# A nanobody against olivetolic acid cyclase, substitution by substitution

## The starting design

The starting design was a 126-residue nanobody (VHH) directed at olivetolic acid cyclase from Cannabis sativa.

Target sequence: MAVKHLIILKFKDEITEAQKEEFFKTYVNLVNIIPAMKDVYWGKDVTQKNKEEGYTHIVEVTFESVETIQDYIIHPAHVGFGDVYRSFWEKLLIFDYTPRK

Starting nanobody: QVQLQESGGGLVQAGGSLRLSCAASGNGVILILMGWYRQAPGKERELVASILINGNAKYADSVKGRFTISRDNAKNTVYLQMNSLKPEDTAVYYCAALSYRLWLLGDLSLERSGYWGQGTQVTVSS

The predicted pose of the binder on its target:
Amino acid sequence: MAVKHLIILKFKDEITEAQKEEFFKTYVNLVNIIPAMKDVYWGKDVTQKNKEEGYTHIVEVTFESVETIQDYIIHPAHVGFGDVYRSFWEKLLIFDYTPRK
Amino acid sequence: QVQLQESGGGLVQAGGSLRLSCAASGNGVILILMGWYRQAPGKERELVASILINGNAKYADSVKGRFTISRDNAKNTVYLQMNSLKPEDTAVYYCAALSYRLWLLGDLSLERSGYWGQGTQVTVSS
């Protein structure tokens, strides 16, 4: 069963737009390195209906199963990304679901 | 719940070597970061070395070139190989580990948010 891995994040105030672009460029490239990752998209919140919560950006990754998410979590490239870039975000919200109609 | 159990401490002559081990037990928790702290009598606890699950390691300046941290991810075990020991290395050595979930959530560290072992004594005689 396919799983959508959603990462909703708020960057720290000092992080520039150029740094955010590099953050997402680097993250998206993980799809070329980590076999478990399928289809990566990201974007800004366009309606800002929950503006007071402070989250501004979302990433969506498709995995073939919950088990393949574990492979991604421990993959050296993903760990390396987190080691470099986790200082960029103030907070994250992660939600994994299997799409239903 | 994660429990950490250190072993390998003891008495050794200056110039000698010891290898510390720390086994983590507990279910379902990915320990993204593991490490060793030490505390000598009358001193503050200090980071000795830490290692990420991908093998990237960091060392305190005072131990670089003499100590090597490594981990066996299949066993959830971290090791500290201590060579060329000096009397100033005498301390209680503590194992610490930080879960992936807490590592992701903001500005969290081994010291502030990690699981801790009970410690093992290392004594280096001159």

Residues are numbered sequentially along each chain, without an antibody numbering scheme. All structures and binding changes here were computed, and none was measured.

The nanobody sat mainly on a helical stretch of the target. From CDR1, I30 lay against target I74 and I32 against V79. From CDR2, L52 touched target V79 and D83, I53 spanned I74 and V79, and N54 met P76 and V79 while hydrogen bonding to the P76 backbone. In CDR3, Y100 rested on target I73 and H78, and W103 covered G82, D83 and R86, with a backbone hydrogen bond to R86. Binder L104 reached the target loop residue W89 through both packing and a backbone hydrogen bond.

Each mutant was built on the best design so far, the incumbent, and compared with it.

## L104→I

The L104→I mutant, set against the starting design, was predicted to be a stronger binder. This CDR3 position kept both its backbone hydrogen bond and its packing with target W89. Isoleucine is as hydrophobic as leucine but branches nearer the backbone, which may have altered the fit, though the contacts did not explain the gain. The mutant became the incumbent.

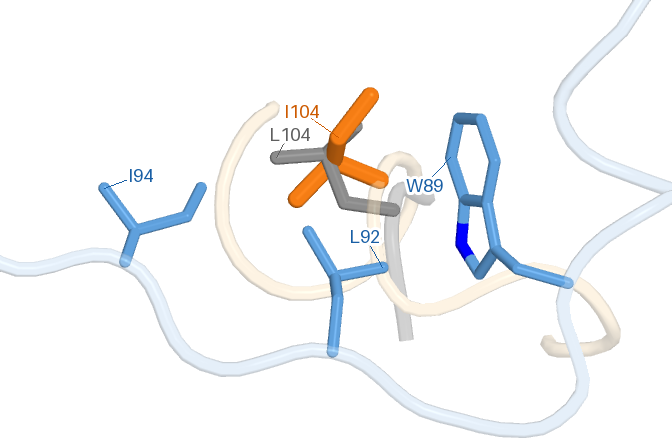
L104→I beside target W89, L92 and I94, with the old side chain gray, the new one orange and target residues blue, as in all close-ups. Each close-up shows one of several predicted models, with close polar atoms joined by dashes; some don't hold up in repeat predictions, and the text doesn't count them.

## N54→S

For N54→S, the model expected binding to hold about level. Serine touched target P76 and V79 just as asparagine had, although binder I30 lost contact with target I74. Either small polar residue seemed to serve at this CDR2 position. The substitution was not kept.

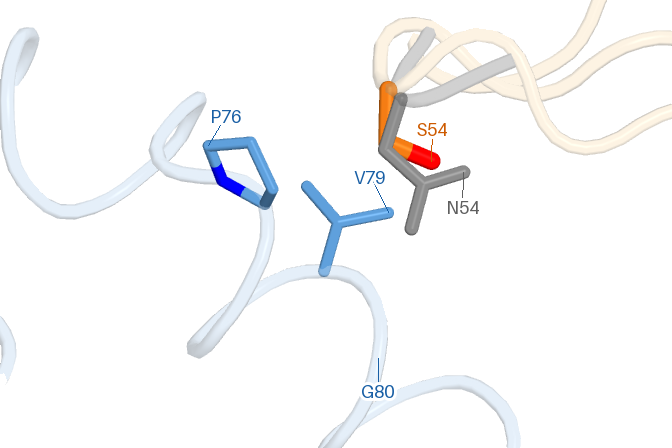
N54→S with target P76, V79 and G80.

## I30→F/L52→V

With I30→F/L52→V engineered in, the nanobody was predicted to be a far looser partner. Binder I30 had lain against target I74, and L52 against V79 and D83, but the mutant could not be placed reliably. A bulkier ring in CDR1 might have crowded the helix, or a shorter CDR2 side chain might have left a gap. The pair was dropped with neither cause isolated.

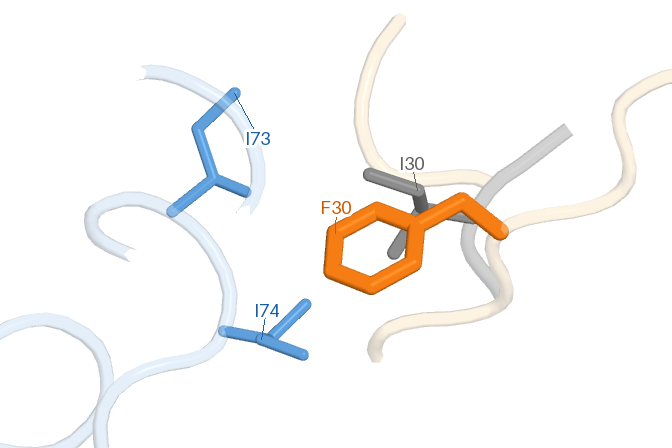
I30→F near target I73 and I74, with the mutant laid onto the earlier design's pose.

## I104→P

Given I104→P, the mutant was expected to fall far short of the incumbent. The hydrogen bond and packing with target W89 disappeared, and the nanobody shifted. Binder Y100 left target H78, and W103 lost its backbone bond to R86. Proline has no amide hydrogen and restricts the backbone, so it probably disrupted the shape of this part of CDR3. I104 stayed.

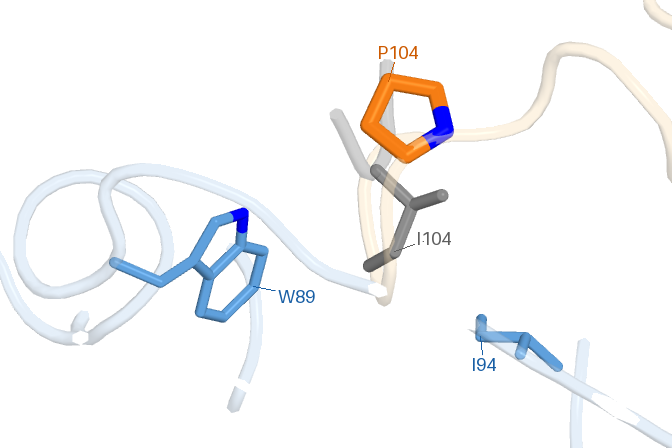
I104→P with target W89 and I94.

## Y100→N

The binder bearing Y100→N was predicted to engage the target far less tightly than the incumbent did. Tyrosine had rested on target I73 and H78, whereas the mutant had no dependable docking position. A short polar amide probably could not replace a broad ring against those side chains. Y100 stayed.

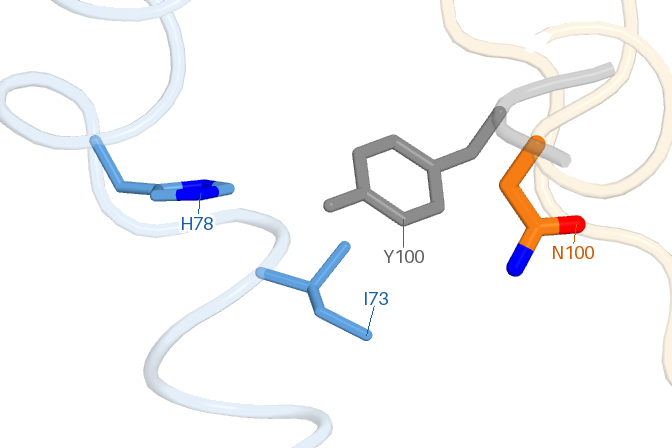
Y100→N near target I73 and H78, with the mutant laid onto the earlier design's pose.

## I53→Y/W103→Y

Set against the incumbent, I53→Y/W103→Y was a far weaker binder in the prediction. Binder I53 had bridged target I74 and V79, and W103 had covered G82, D83 and R86. No trustworthy complex emerged with the two tyrosines. One added bulk and a hydroxyl at a hydrophobic patch while the other shrank a ring, and their effects could not be separated here. Both were discarded.

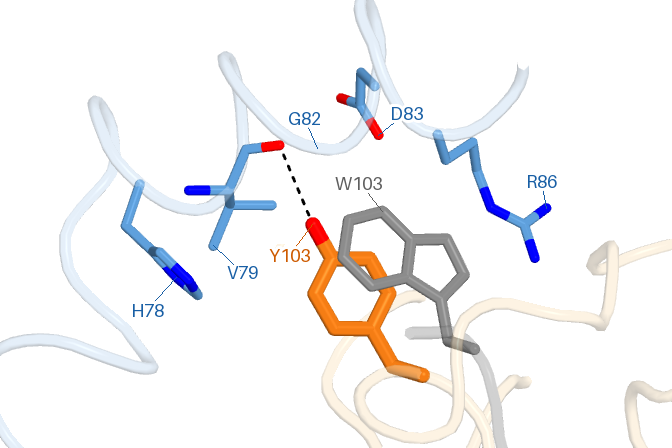
W103→Y with target H78, V79, G82, D83 and R86.

## I104→L/G106→P

For I104→L/G106→P, the model expected binding to rise. The restored leucine kept the backbone bond to target W89, though it did not pack there as isoleucine had. Binder position 106 exchanged glycine's backbone bond to target R86 for proline's contact with W89. Proline may have stiffened CDR3 while offering a nonpolar surface to the indole. The pair was carried forward, leaving the new incumbent different from the start only by G106→P.

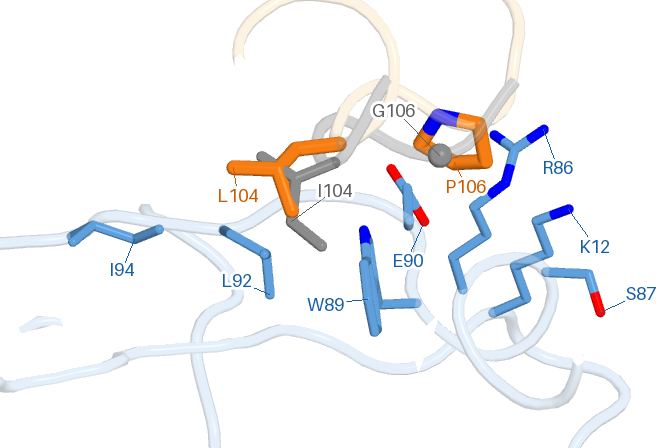
I104→L/G106→P with target K12, R86, S87, W89, E90, L92 and I94.

## Y100→S

Once Y100→S was introduced, the target was predicted to find the nanobody a much looser partner. The ring that had met target I73 and H78 was gone, and the model could not settle on a placement. As with asparagine, a small polar residue seemed unable to cover that surface. The incumbent stood.

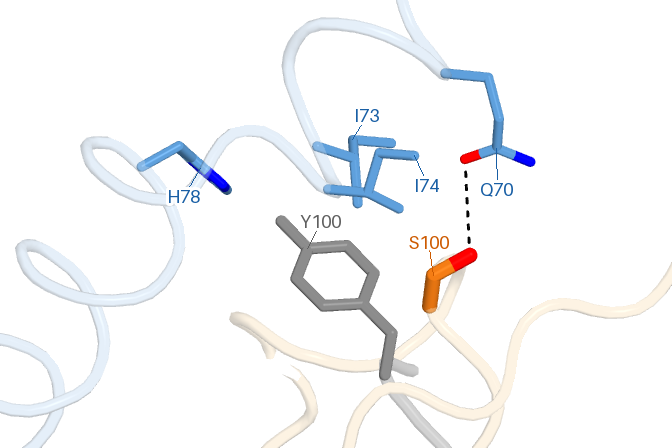
Y100→S with target Q70, I73, I74 and H78.

## L108→V

Given L108→V, the mutant was expected to roughly equal the incumbent. This CDR3 leucine had made no consistent contact, and valine only grazed target R86. Binder P106 gained a contact with target E90, without a clear benefit. The position appeared peripheral enough to tolerate trimming, and L108 was retained.

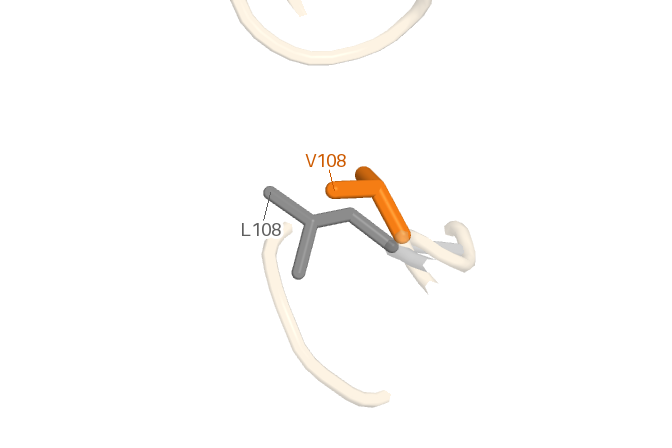
L108→V, with no target residue close enough to be drawn.

## Y100→R/L108→W

The binder bearing Y100→R/L108→W was modelled as engaging the target far less tightly than the incumbent. It lacked a credible bound position. Arginine replaced the ring on target I73 and H78 with a flexible charged chain, while tryptophan added bulk where leucine had no lasting contact. Earlier results made the loss of Y100 the likelier cause, without clearing tryptophan. Neither was kept.

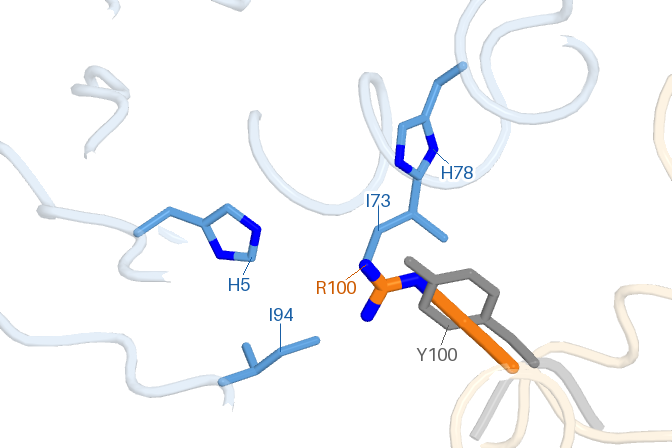
Y100→R with target H5, I73, H78 and I94.

## I53→F/P106→T

The I53→F/P106→T mutant, set against the incumbent, was predicted to be a weaker binder. Phenylalanine kept the contact with target I74 but lost V79. Threonine still touched target W89 and also reached K12. A poorer fit on the helix or a more flexible CDR3 could each have accounted for the decline. The pair was set aside.

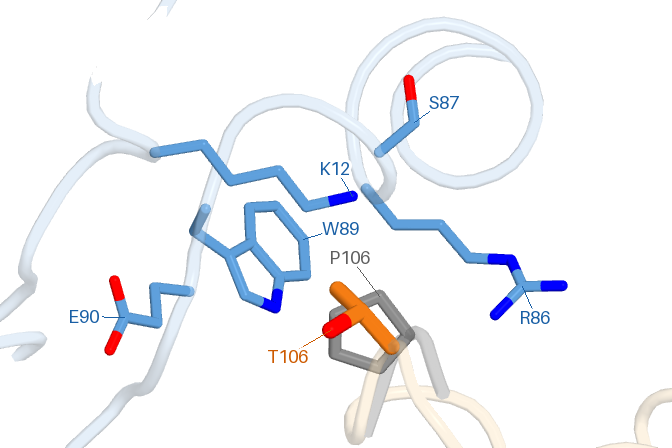
P106→T with target K12, R86, S87, W89 and E90.

## L104→F/L105→G

For L104→F/L105→G, the model expected binding to fall steeply. Binder L104 had made a backbone bond to target W89, and L105 had brushed R86, but the mutant's placement was uncertain. The ring may have been too bulky, or glycine may have loosened the loop. Both leucines stayed.

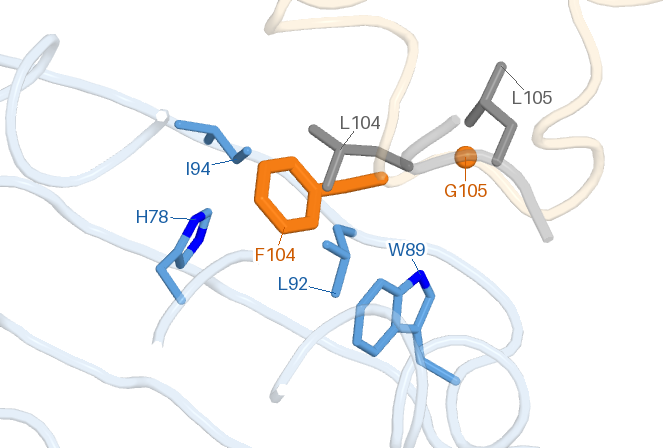
L104→F/L105→G with target H78, W89, L92 and I94.

## S113→G

With S113→G engineered in, the nanobody was predicted to be a tighter partner. Neither residue made a lasting target contact from this CDR3 position, so the contacts offered no explanation. Glycine permits backbone angles that serine disfavors and might have eased the loop into its bound shape. The mutant became the incumbent.

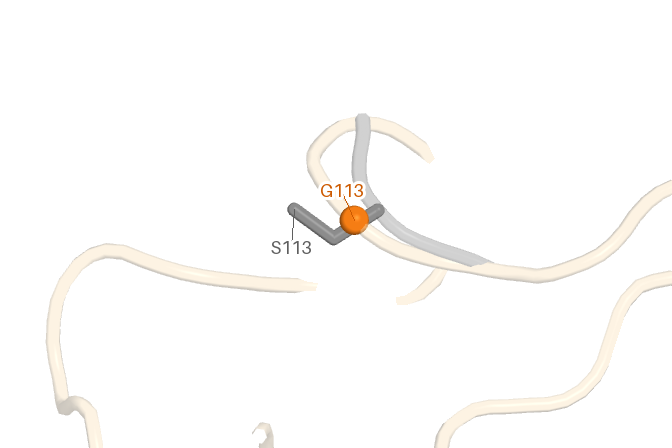
S113→G, with no target residue close enough to be drawn.

## W103→Y

Given W103→Y alone, the mutant was expected to fall well below the incumbent, a large loss. Tyrosine still touched target G82 and R86 and formed hydrogen bonds to the backbone of V79 and D83. However, the packing against D83 and the backbone bond to R86 were lost, as was the bond from binder N54 to target P76.

Target G82 has no side chain, and the broad indole probably covered that exposed stretch of helix in a way new hydrogen bonds could not replace. This substitution could also have sufficed to explain the earlier I53→Y/W103→Y result. W103 stayed.

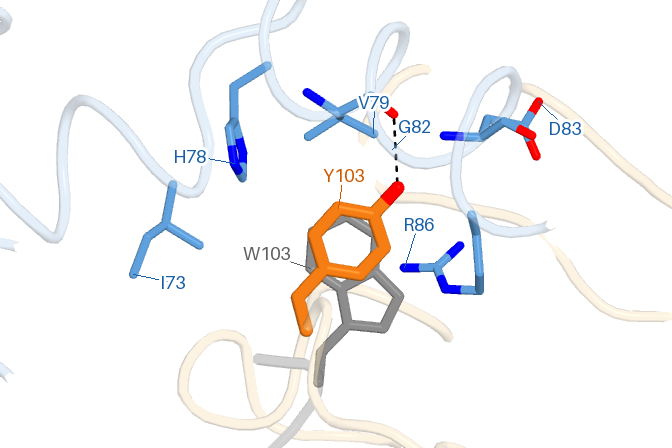
W103→Y with target I73, H78, V79, G82, D83 and R86, with the old binder laid onto the new pose.

## P106→G

The binder bearing P106→G was predicted to engage the target far less tightly than the incumbent did. Glycine gave up the contact with target W89 and recovered its backbone bond to R86, while binder D107 gained a salt bridge with target K12. Those polar gains did not compensate. This reversion isolated the value of proline, which plausibly came from its rigidity and its fit against W89. P106 was retained.

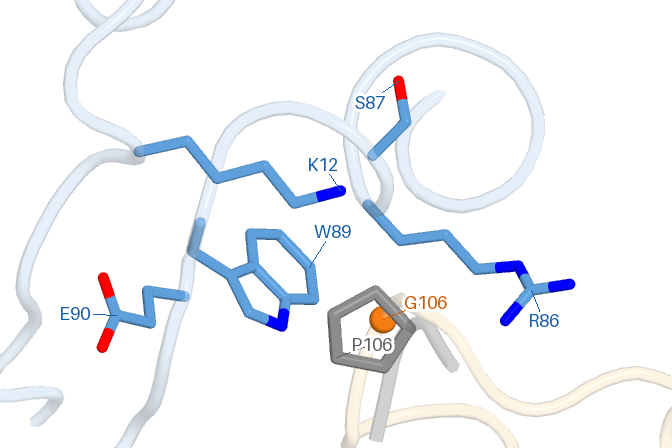
P106→G with target K12, R86, S87, W89 and E90.

## L52→Y

Compared with the incumbent, L52→Y was a weaker predicted binder. Tyrosine kept the contacts with target V79 and D83 and added a hydrogen bond to D83, but binder W103 lost its own contact with that aspartate. The larger CDR2 side chain may have crowded the tryptophan, costing more than the bond returned. L52 stayed.

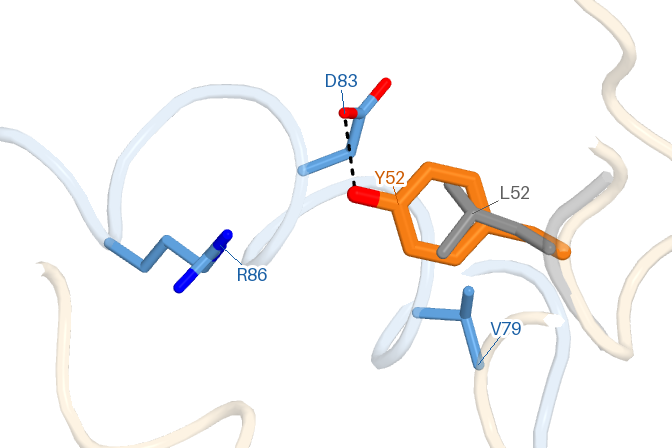
L52→Y with target V79, D83 and R86.

## Y100→R

For Y100→R alone, the model expected binding to drop sharply. Arginine held on to neither target I73 nor H78, and the nanobody moved to a different position. Its length apparently could not stand in for a flat, largely nonpolar ring. A large predicted loss thus did not require the earlier L108→W. The incumbent stood.

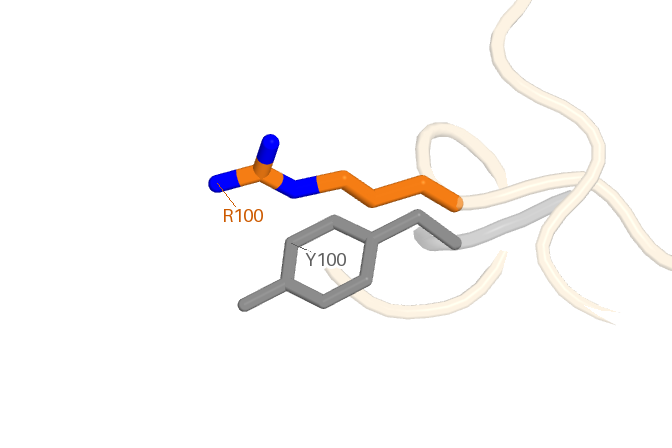
Y100→R, with the old binder laid onto the new pose and no target residue close enough to be drawn.

## I32→V/Y100→E

With I32→V/Y100→E built in, the target was predicted to find the nanobody a far looser partner. The shorter valine in CDR1 only skimmed target V79, and glutamate kept I73 but lost H78. Both changes thinned the nonpolar coverage of the helix. The result matched the other Y100 replacements, though the share due to valine remained unknown. Neither was adopted.

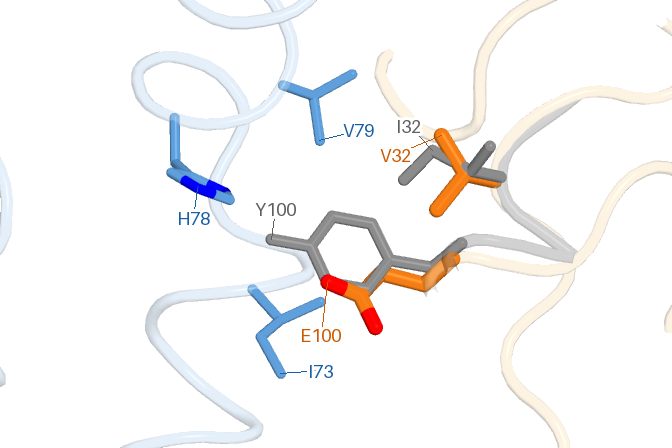
I32→V/Y100→E with target I73, H78 and V79.

## I32→R

Given I32→R, the mutant was expected to trail the incumbent by a wide margin. Isoleucine had sat against target V79, and with arginine no convincing complex was found. A long charged side chain was probably hard to accommodate on that hydrophobic spot. I32 stayed.

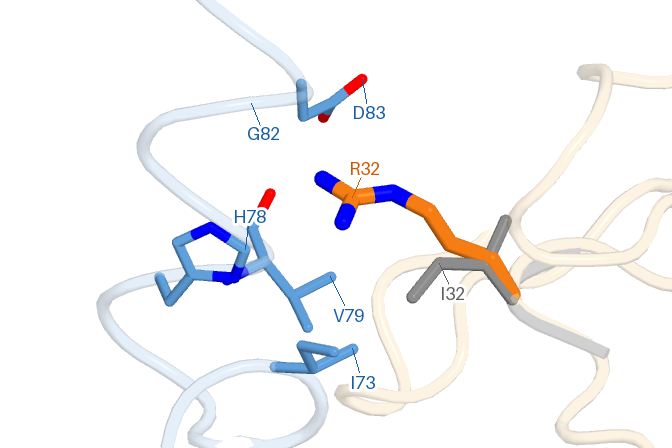
I32→R near target I73, H78, V79, G82 and D83, with the mutant laid onto the earlier design's pose.

## The final design

The best design carried G106→P/S113→G, the earlier L104→I having been reversed. It was predicted to bind far better than the start, with a confidently modelled interface.

Final nanobody: QVQLQESGGGLVQAGGSLRLSCAASGNGVILILMGWYRQAPGKERELVASILINGNAKYADSVKGRFTISRDNAKNTVYLQMNSLKPEDTAVYYCAALSYRLWLLPDLSLERGGYWGQGTQVTVSS

The original contacts were all present. In addition, binder I30 reached target Q70, L104 reached L92, and P106 lay against W89, while L105 and L108 made backbone hydrogen bonds to R86.

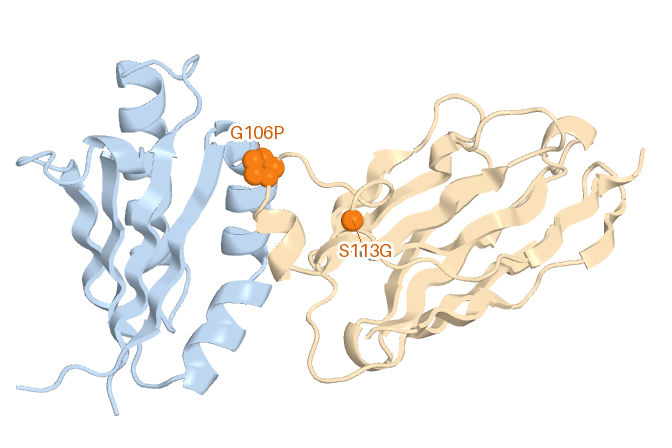
The whole final complex, with the target pale blue, the binder pale orange and the side chains that differ from the start as orange spheres.

## What this target wants from a binder

The predictions favored large aromatic side chains at two CDR3 positions: Y100 against target I73 and H78, and W103 across G82, D83 and R86. Every mutant that replaced either fared far worse, although no other aromatic was tried at 100.

Around target I74 and V79, the favored design kept aliphatic residues at binder positions 30, 32, 52 and 53. Single substitutions supported this at 32 and 52, whereas 30 and 53 were changed only in pairs. Position 54 accepted asparagine or serine.

Near target W89, the predictions favored leucine or isoleucine at 104, with its backbone hydrogen bond intact, and proline at 106. Glycine at 113 helped without touching the target, and position 108 tolerated valine.

The changes to avoid, by these predictions, were small polar or charged residues at 100, arginine at 32, tyrosine at 52 or 103, proline at 104 and glycine at 106. New hydrogen bonds or salt bridges did not rescue mutants that gave up packing at W103 or P106.